Designing a nanobody against bacterial small ribosomal subunit protein uS8

Target sequence: MTDPISDMLTQIRNGLSAKKGELSLRHSILKENLARVLEHEGWIKKVEVTGEGIEKSLRLELSYTPTGIPSITGIKRVSKPGQRIYARVTEIPRMRLGVGATIISTSRGIMTDKQARREKIGGEVICQIW

Starting nanobody, numbered sequentially along the chain: EVQLVESGGGLVQAGGSLRLSCAASGFTSGIPMTDWYRQAPGKQRVVVASITNSGRTGYSNSVKGRFTISRDNAKNTVYLQMNSLKPEDTAVYYCAALYGGILSEDPTEYWGQGTQVTVSS

Structure prediction before any mutation:
């Protein structure tokens, strides 16, 4: 595994396709920070850290509509290890009319394009989710 | 084969209302994330409303408060209710579906043929 963000996004995609209620991932601060943004924005239902030490796990409750449609329609990895994509705040790609989000890693943490514009800060464009 | 068919366009007086429909066929999991675009004479095509599979919506500032996008999954149809129409809303309106699937990294856009909306003063 050479890209923990892509691994996490793949696990989320696979879990939603299999209609799982939750996932358990190996914990890292980066994964937790991304998951907290997804939770806050309503893309996933809940984030919990479980276990201790090297057995720390990140538990994600996946989100579906009452009729069983996943809350996440799609995820696109933007910045990759072989091609990092950075944007100044004025260059951050906007998802169509704000229905999705562009996720940015900044010096102040991982945030949405909306929050990055509010804080007037750019960063690495991690992914787009919708 | 995927098809999107717009309907409901026409001529209406300023202040009036129209409801556009975008009927979808050929999608295996129902109509995906869907946008309404419009292209006024001599202008670039611009997005005015969006709705996701889960029902999240977004609107451009020029139509917010006047237009409502909605979906009927049983009919595989997305609607654009346009109220308080102004002459500047005159355009060809297109629906577009963004088919990305959960596993797709490169979503594909499908487009309808468009429906003309004309708002007279």
């Amino acid at each position: 595994m050479t890209d923990p963000i892509s691994d996490m996004l793949t696990q989320i995609r696979n879990g939603l396709s299999a209609k799982k209620g939750e996932l358990s991932l190996r914990h890292s601060i980066l994964k937790e920070n991304l998951a907290r943004v997804l939770e806050h924005e309503g893309w996933i239902k809940k984030v919990e850290v479980t276990g201790e030490g090297i057995e720390k796990s990140l538990r994600l409750e996946l989100s579906y509509t009452p009729t069983g449609i996943p809350s996440i329609t799609g995820i696109k990895r933007v910045s990759k290890p072989g091609q990092r994509i950075y944007a100044r705040v004025t260059e951050i790609p906007r998802m169509r009319l704000g229905v999705g989000a562009t996720i940015i890693s900044t010096s102040r943490g991982i945030m949405t394009d909306k929050q990055a514009r509010r804080e007037k800060i750019g960063g690495e464009v991690i992914c787009q989710i919708w | 084969e995927v098809q999107l068919v717009e309907s409901g366009g026409g001529l209406v007086q300023a202040g009036g209302s129209l409801r556009l429909s975008c009927a979808a066929s050929g999608f295996t999991s129902g109509i995906p994330m869907t946008d309404w675009y419009r292209q006024a004479p001599g202008k670039q095509r611009v997005v005015v409303a969006s709705i996701t599979n889960s029902g999240r919506t977004g609107y451009s500032n020029s139509v917010k408060g006047r237009f409502t996008i909605s979906r009927d999954n049983a009919k595989n149809t997305v609607y654009l209710q346009m109220n308080s129409l102004k002459p500047e809303d005159t355009a060809v309106y297109y629906c577009a579906a963004l088919y990305g699937g959960i596993l797709s990294e490169d979503p594909t856009e499908y487009w309808g043929q468009g429906t003309q909306v004309t708002v007279s003063s």

All structures and binding effects described here are computed predictions, not measurements.

1. What does T52N, in the binder's CDR2 loop, do? It scores level with the starting design, which remains the template for further replacements. Thr52 rests against the target's Val99, and Asn52 does the same. Elsewhere, binder Asn53 gains a hydrogen bond to target Thr73, and binder Glu105 a salt bridge to target Arg13, with no net benefit. Either small polar side chain seems adequate at position 52.

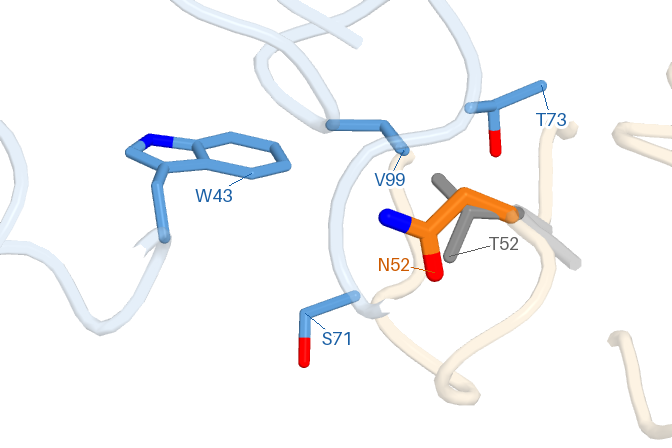
T52N is shown with the old side chain in gray, the new one in orange, and target residues Trp43, Ser71, Thr73 and Val99 in blue. These views use one predicted model apiece and draw its polar contacts as dashes; the discussion ignores those that don't recur across predictions.

2. How does S50F, also in CDR2, fare? The calculation strongly disfavors it. The small Ser50 lies against the target's Val99, whereas the Phe50 variant cannot be placed reliably on the target. A hydrophobic ring might seem a natural partner for valine, but there is probably too little room for one here.

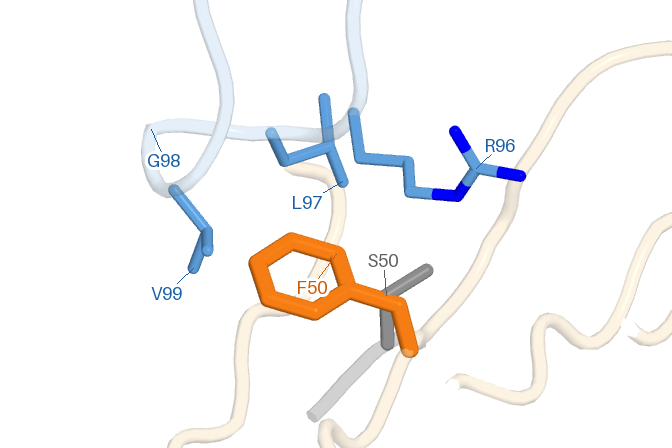
S50F is shown near target Arg96, Leu97 and Val99.

3. What follows from the CDR2 replacement G58Y? The design scores far below the template. Gly58 only grazes the target's Leu97 and Val99, and with tyrosine no dependable model of the complex emerges. Having no side chain, glycine may let this target loop approach more closely than a large ring would allow.

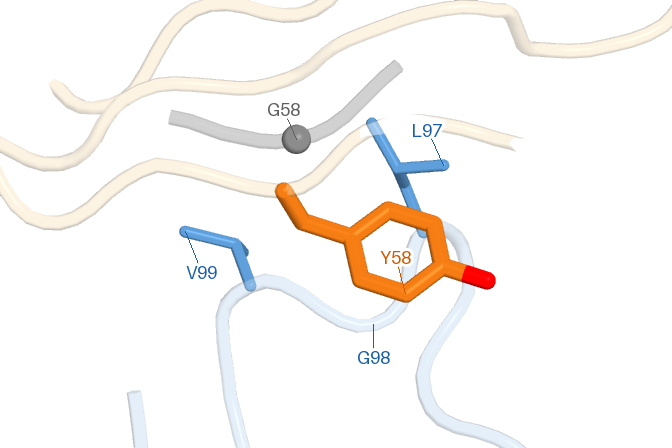
G58Y is shown beside target Leu97, Gly98 and Val99.

4. Does G101T, in CDR3, make a difference? The calculation is essentially indifferent, and the template stays. Gly101 makes slight contact with the target's Thr73 and Gly74, while Thr101 finds no lasting partner. The added side chain appears to be tolerated without contributing to the interface.

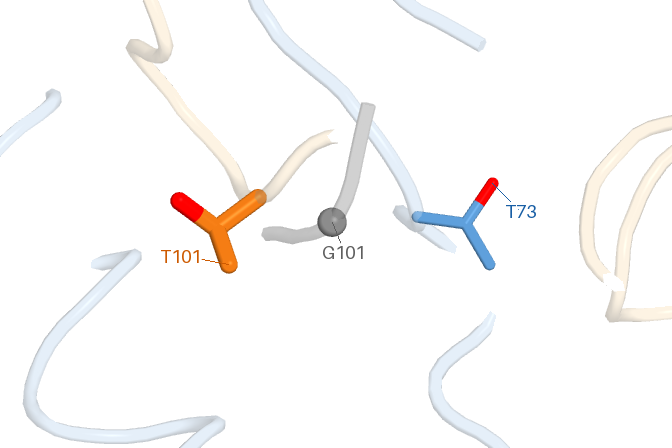
G101T is shown with target Thr73.

5. What happens when G101E and I102L are made together in CDR3? The pair scores about even with the template and is not kept. Glu101, like threonine before it, has no persistent contact. Ile102 lies against the target's Arg13 and Leu16 and hydrogen-bonds to Arg13 through its backbone, whereas Leu102 meets target Leu16 and Thr73 without that bond. One set of contacts may be standing in for another, though the two replacements are not tested separately.

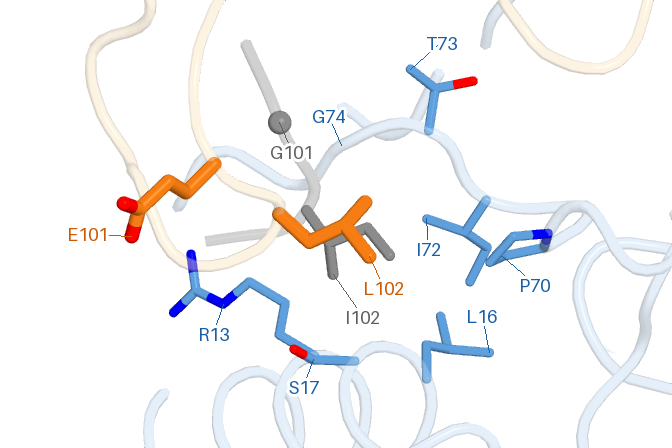
G101E and I102L are shown near target Arg13, Leu16, Thr73 and Gly74.

6. What about I102V on its own? Again there is no appreciable change, and isoleucine stays. The shorter Val102 still touches the target's Arg13, but gives up the backbone hydrogen bond and the contact with target Leu16. Binder Asn53 meanwhile picks up a contact with target Ile69. In this template, position 102 seems to accept several branched hydrophobic side chains.

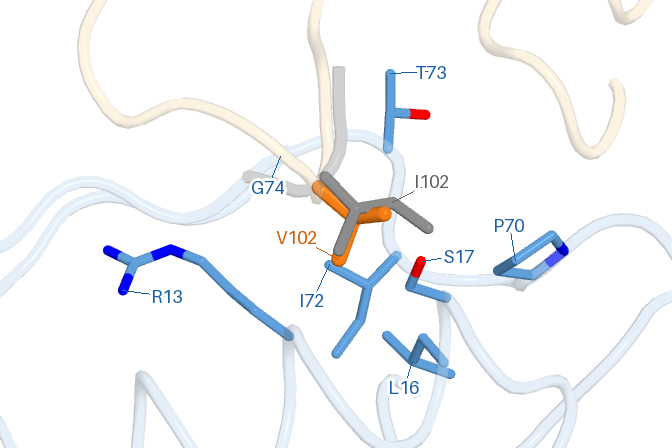
I102V is shown among target Arg13, Leu16, Ile72 and Thr73.

7. How does the design respond to P32A, in CDR1? It scores above the template and takes its place. Pro32 has no consistent contact with the target, but Ala32 settles against target Thr73. In CDR3, Glu105 also comes up against the target's Arg13 and forms a salt bridge with it. Removing the constraint of the proline ring may let the binder adjust its fit at both sites.

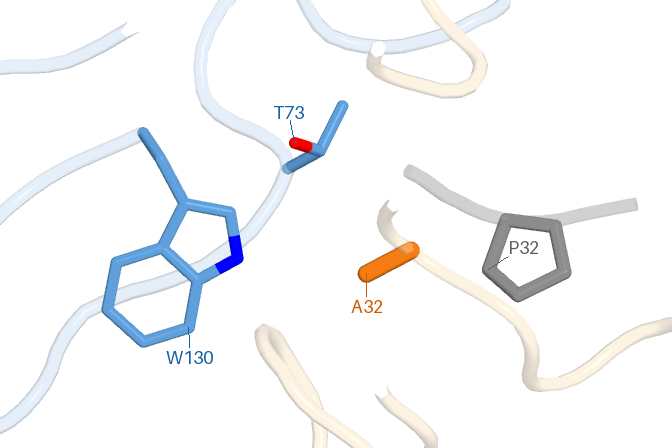
P32A is shown with target Thr73 and Trp130.

8. What does G58Y do in the template that carries Ala32? It is strongly disfavored once more. The light contact of Gly58 with the target's Leu97 and Val99 again gives way to a complex that cannot be modelled with confidence. The same result in both backgrounds suggests a local problem, either crowding or a need for glycine's backbone freedom.

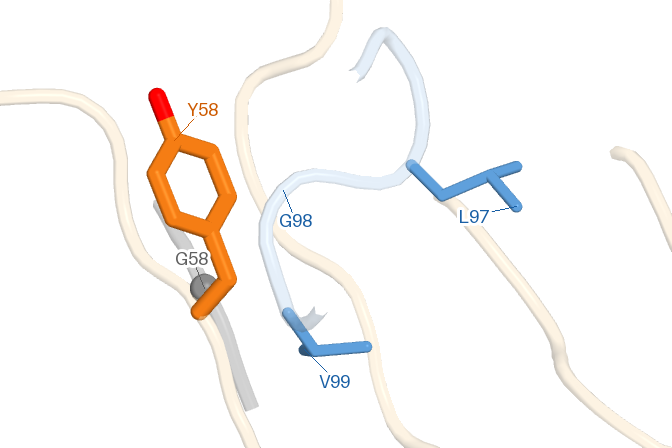
G58Y is shown next to target Leu97, Gly98 and Val99.

9. What is the effect of N53S, in CDR2? The calculation favors it, and Ser53 joins Ala32 in the template. Asn53 sits against the target's Ile69 and Thr73, which the shorter serine only brushes. Over in CDR3, the backbone of Gly101 gains a hydrogen bond with the backbone of target Ile75. Less bulk in one loop may allow another to seat better, so giving up a local contact need not weaken predicted binding.

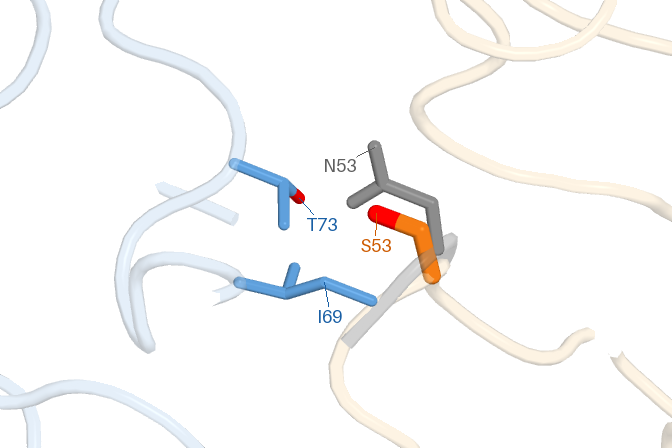
N53S is shown beside target Ile69 and Thr73.

10. Where does the CDR2 replacement R56W leave the design? It scores below the template. Arg56 lies against the target's Trp43 and hydrogen-bonds to the backbone of target Gly42. Trp56 contacts target Trp43, Val99 and Gly100 but lacks that bond. Binder Tyr37 gains a hydrogen bond to target Arg96, while binder Met33 and Thr52 lose their contacts with target Arg96 and Val99, respectively. The ring's broader packing apparently does not make up for what is lost.

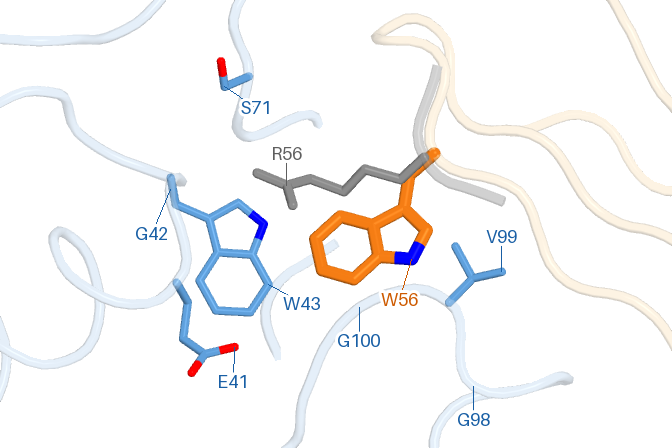
R56W is shown with target Gly42, Trp43, Val99 and Gly100.

11. What comes of combining D35W in CDR1 with R56F in CDR2? The combination is heavily disfavored and yields no trustworthy binding arrangement. In the template, Asp35 sits against the target's Arg96 and forms a salt bridge with it, while Arg56 engages target Gly42 and Trp43. The aromatic replacements remove both charges and add bulk at position 35. Either could be damaging, and this round cannot divide the blame.

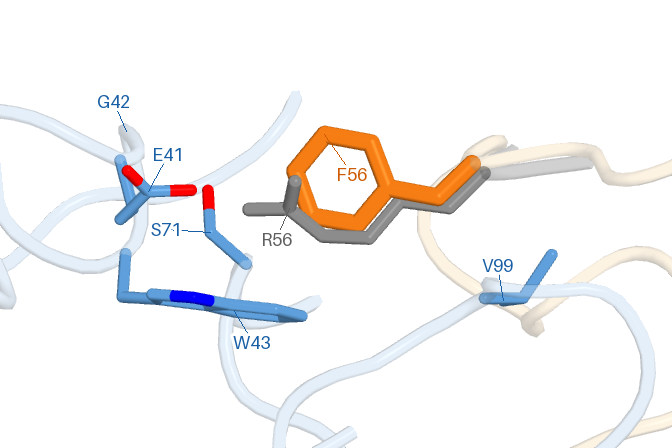
R56F is shown near target Glu41, Gly42 and Trp43.

12. How do A32P in CDR1 and S54A in CDR2 fare together? They score above the template, and both are carried forward. The restored Pro32 still touches the target's Thr73 but lacks the backbone hydrogen bond that Ala32 makes to it. Ser54 contacts target Ser71 and hydrogen-bonds to its backbone, whereas Ala54 merely skims target Thr65. The binder shifts: its Met33 backbone now bonds to target Thr73, its Ser53 bonds to the backbone of target Pro70, and its Ser50 meets target Val99. In exchange, binder Arg56 and Gly101 lose their bonds to target Gly42 and Ile75, and binder Ile102 leaves target Thr73. Removing the serine hydroxyl may free the binder to settle differently, but neither replacement can be credited alone.

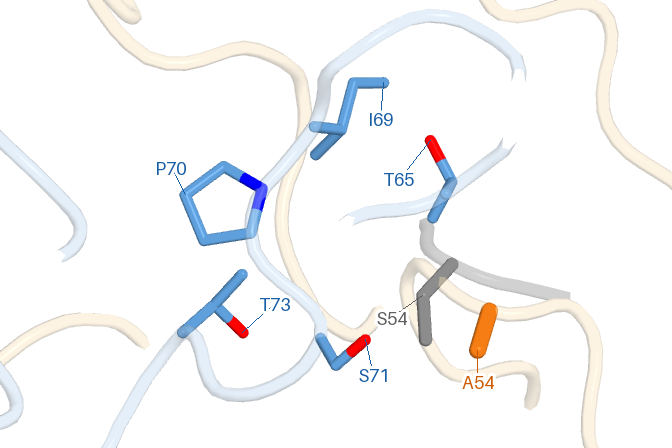
S54A is shown among target Thr65, Pro70, Ser71 and Thr73.

13. What does M33D do in CDR1? This design scores far below the template. Met33 lies against the target's Arg96 and Trp130, and Asp33 loses both contacts, making only a hydrogen bond to target Thr73. The binder moves, and its Pro32, Asp35 and Ser50 lose packing contacts, although other residues gain contacts with target Ser71 and Arg96. Even near an arginine, a short charged side chain seems a poor substitute for methionine's flexible nonpolar surface.

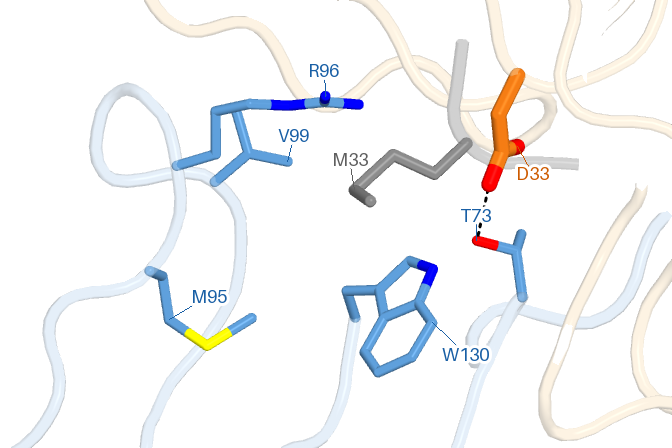
M33D is shown with target Thr73, Arg96 and Trp130.

14. How is S50R, in CDR2, received? It is disfavored by the calculation. Arg50 keeps serine's contact with the target's Val99 and also reaches target Arg96, bringing two positive charges close together. The binder shifts, gaining some contacts in CDR2 and CDR3 but losing those of Pro32 and Met33 with target Thr73 and of Met33 with target Arg96. Repulsion probably contributes, while the result with phenylalanine suggests that size matters too.

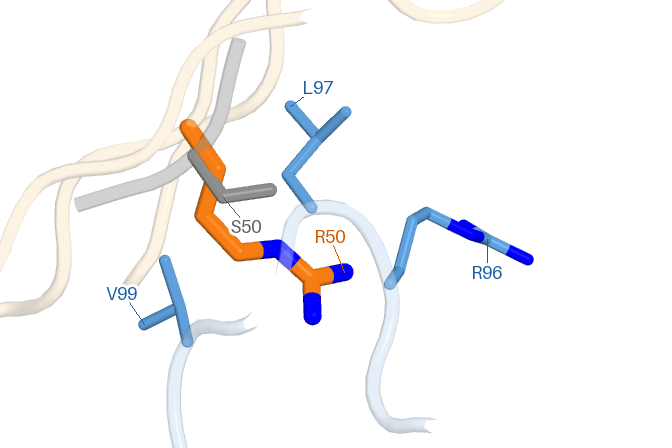
S50R is shown beside target Arg96, Leu97 and Val99.

15. Does Y99F, in CDR3, change anything? It scores on a par with the template, which keeps tyrosine. Both rings rest against the target's Thr73, so the hydroxyl appears dispensable. The backbone hydrogen bond between binder Met33 and that threonine disappears at no evident cost.

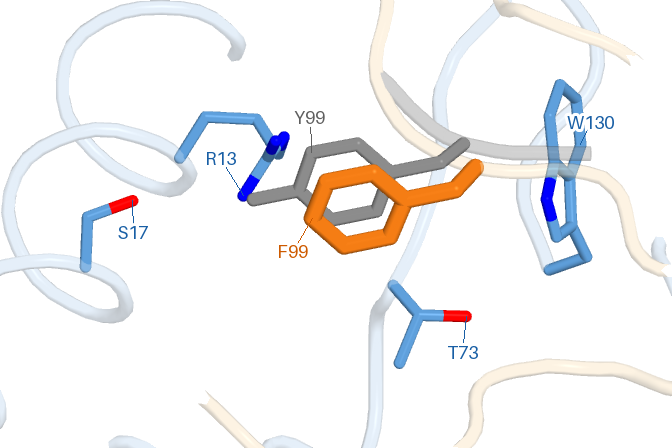
Y99F is shown near target Arg13, Thr73 and Trp130.

16. What is the result of R56L, in CDR2? The variant scores below the template. Arg56 now hydrogen-bonds to the backbone of the target's Glu41 while lying against target Trp43. Leu56 does neither and only grazes target Val99. Binder Met33 also loses its contact with target Arg96, and binder Ile102 its backbone bond with target Ile75. Taken with R56W, this suggests that hydrophobic surface cannot replace arginine's long reach to a backbone carbonyl.

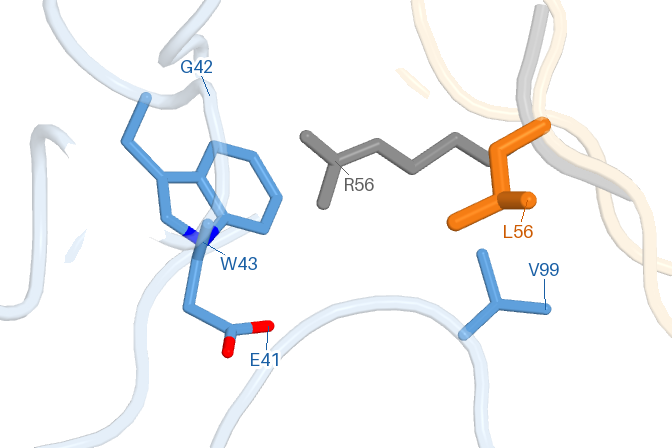
R56L is shown with target Glu41, Trp43 and Val99.

17. What do G101D and L103W do together in CDR3? The calculation strongly disfavors them. Asp101, like glycine, lightly touches the target's Arg13 and Ile75, and it also brushes target Lys76. Trp103 meets target Ser6 just as leucine does. Binder Glu105 gains a salt bridge to target Lys80, but binder Tyr99 loses its contact with target Thr73, and binder Gly100 its backbone bond to the same residue. The pair may disturb the way the loop lies, although the contacts do not reveal which replacement is responsible.

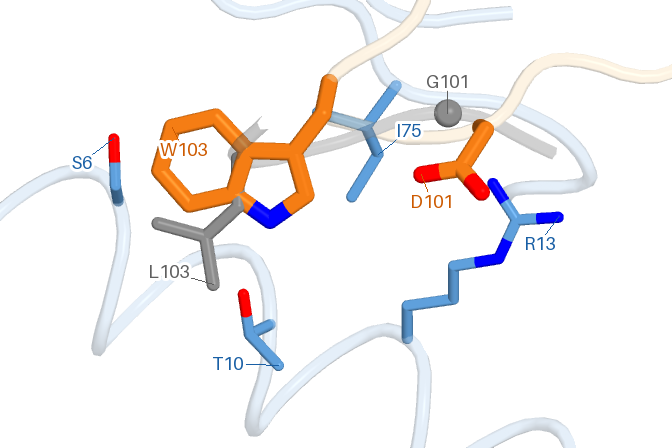
G101D and L103W are shown near target Ser6, Thr10, Arg13 and Ile75.

The best design overall is the template from round 12: EVQLVESGGGLVQAGGSLRLSCAASGFTSGIPMTDWYRQAPGKQRVVVASITSAGRTGYSNSVKGRFTISRDNAKNTVYLQMNSLKPEDTAVYYCAALYGGILSEDPTEYWGQGTQVTVSS

It scores far above the starting design, and its interface is predicted with confidence. Because position 32 returns to proline, it differs from the start only by N53S and S54A.

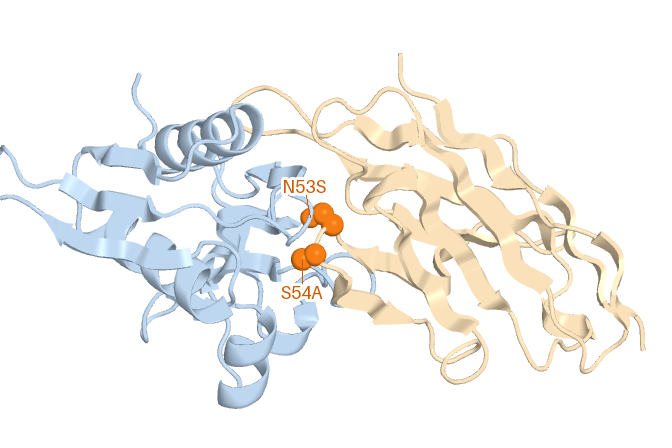
The whole final complex is shown with the target in pale blue, the binder in pale orange, and the side chains changed by N53S and S54A as orange spheres.

The predictions favor a binder that meets the target's Arg96 and Trp130 with both nonpolar surface and complementary charge. Binder Met33 lies against both, the acidic Asp35 pairs with the arginine, and binder Leu98 and Pro107 add contacts with the tryptophan. CDR3 also works through its backbone: binder Gly100 hydrogen-bonds with target Thr73 and Ile75, and binder Ile102 bonds with Ile75 while its hydrophobic side chain rests against target Leu9, Thr10 and Ile75. Either tyrosine or phenylalanine serves at binder position 99.

In CDR2, the predictions favor small residues at positions 50 and 58, beside the target's Val99, along with Ser53 and Ala54 in the company of Pro32. Arginine is preferred at binder position 56, where it can lie against target Trp43 and donate a hydrogen bond to the nearby backbone. The calculation argues against bulky side chains at binder positions 50 and 58, aspartate at 33, hydrophobic replacements at 56, and the combinations of D35W with R56F and G101D with L103W.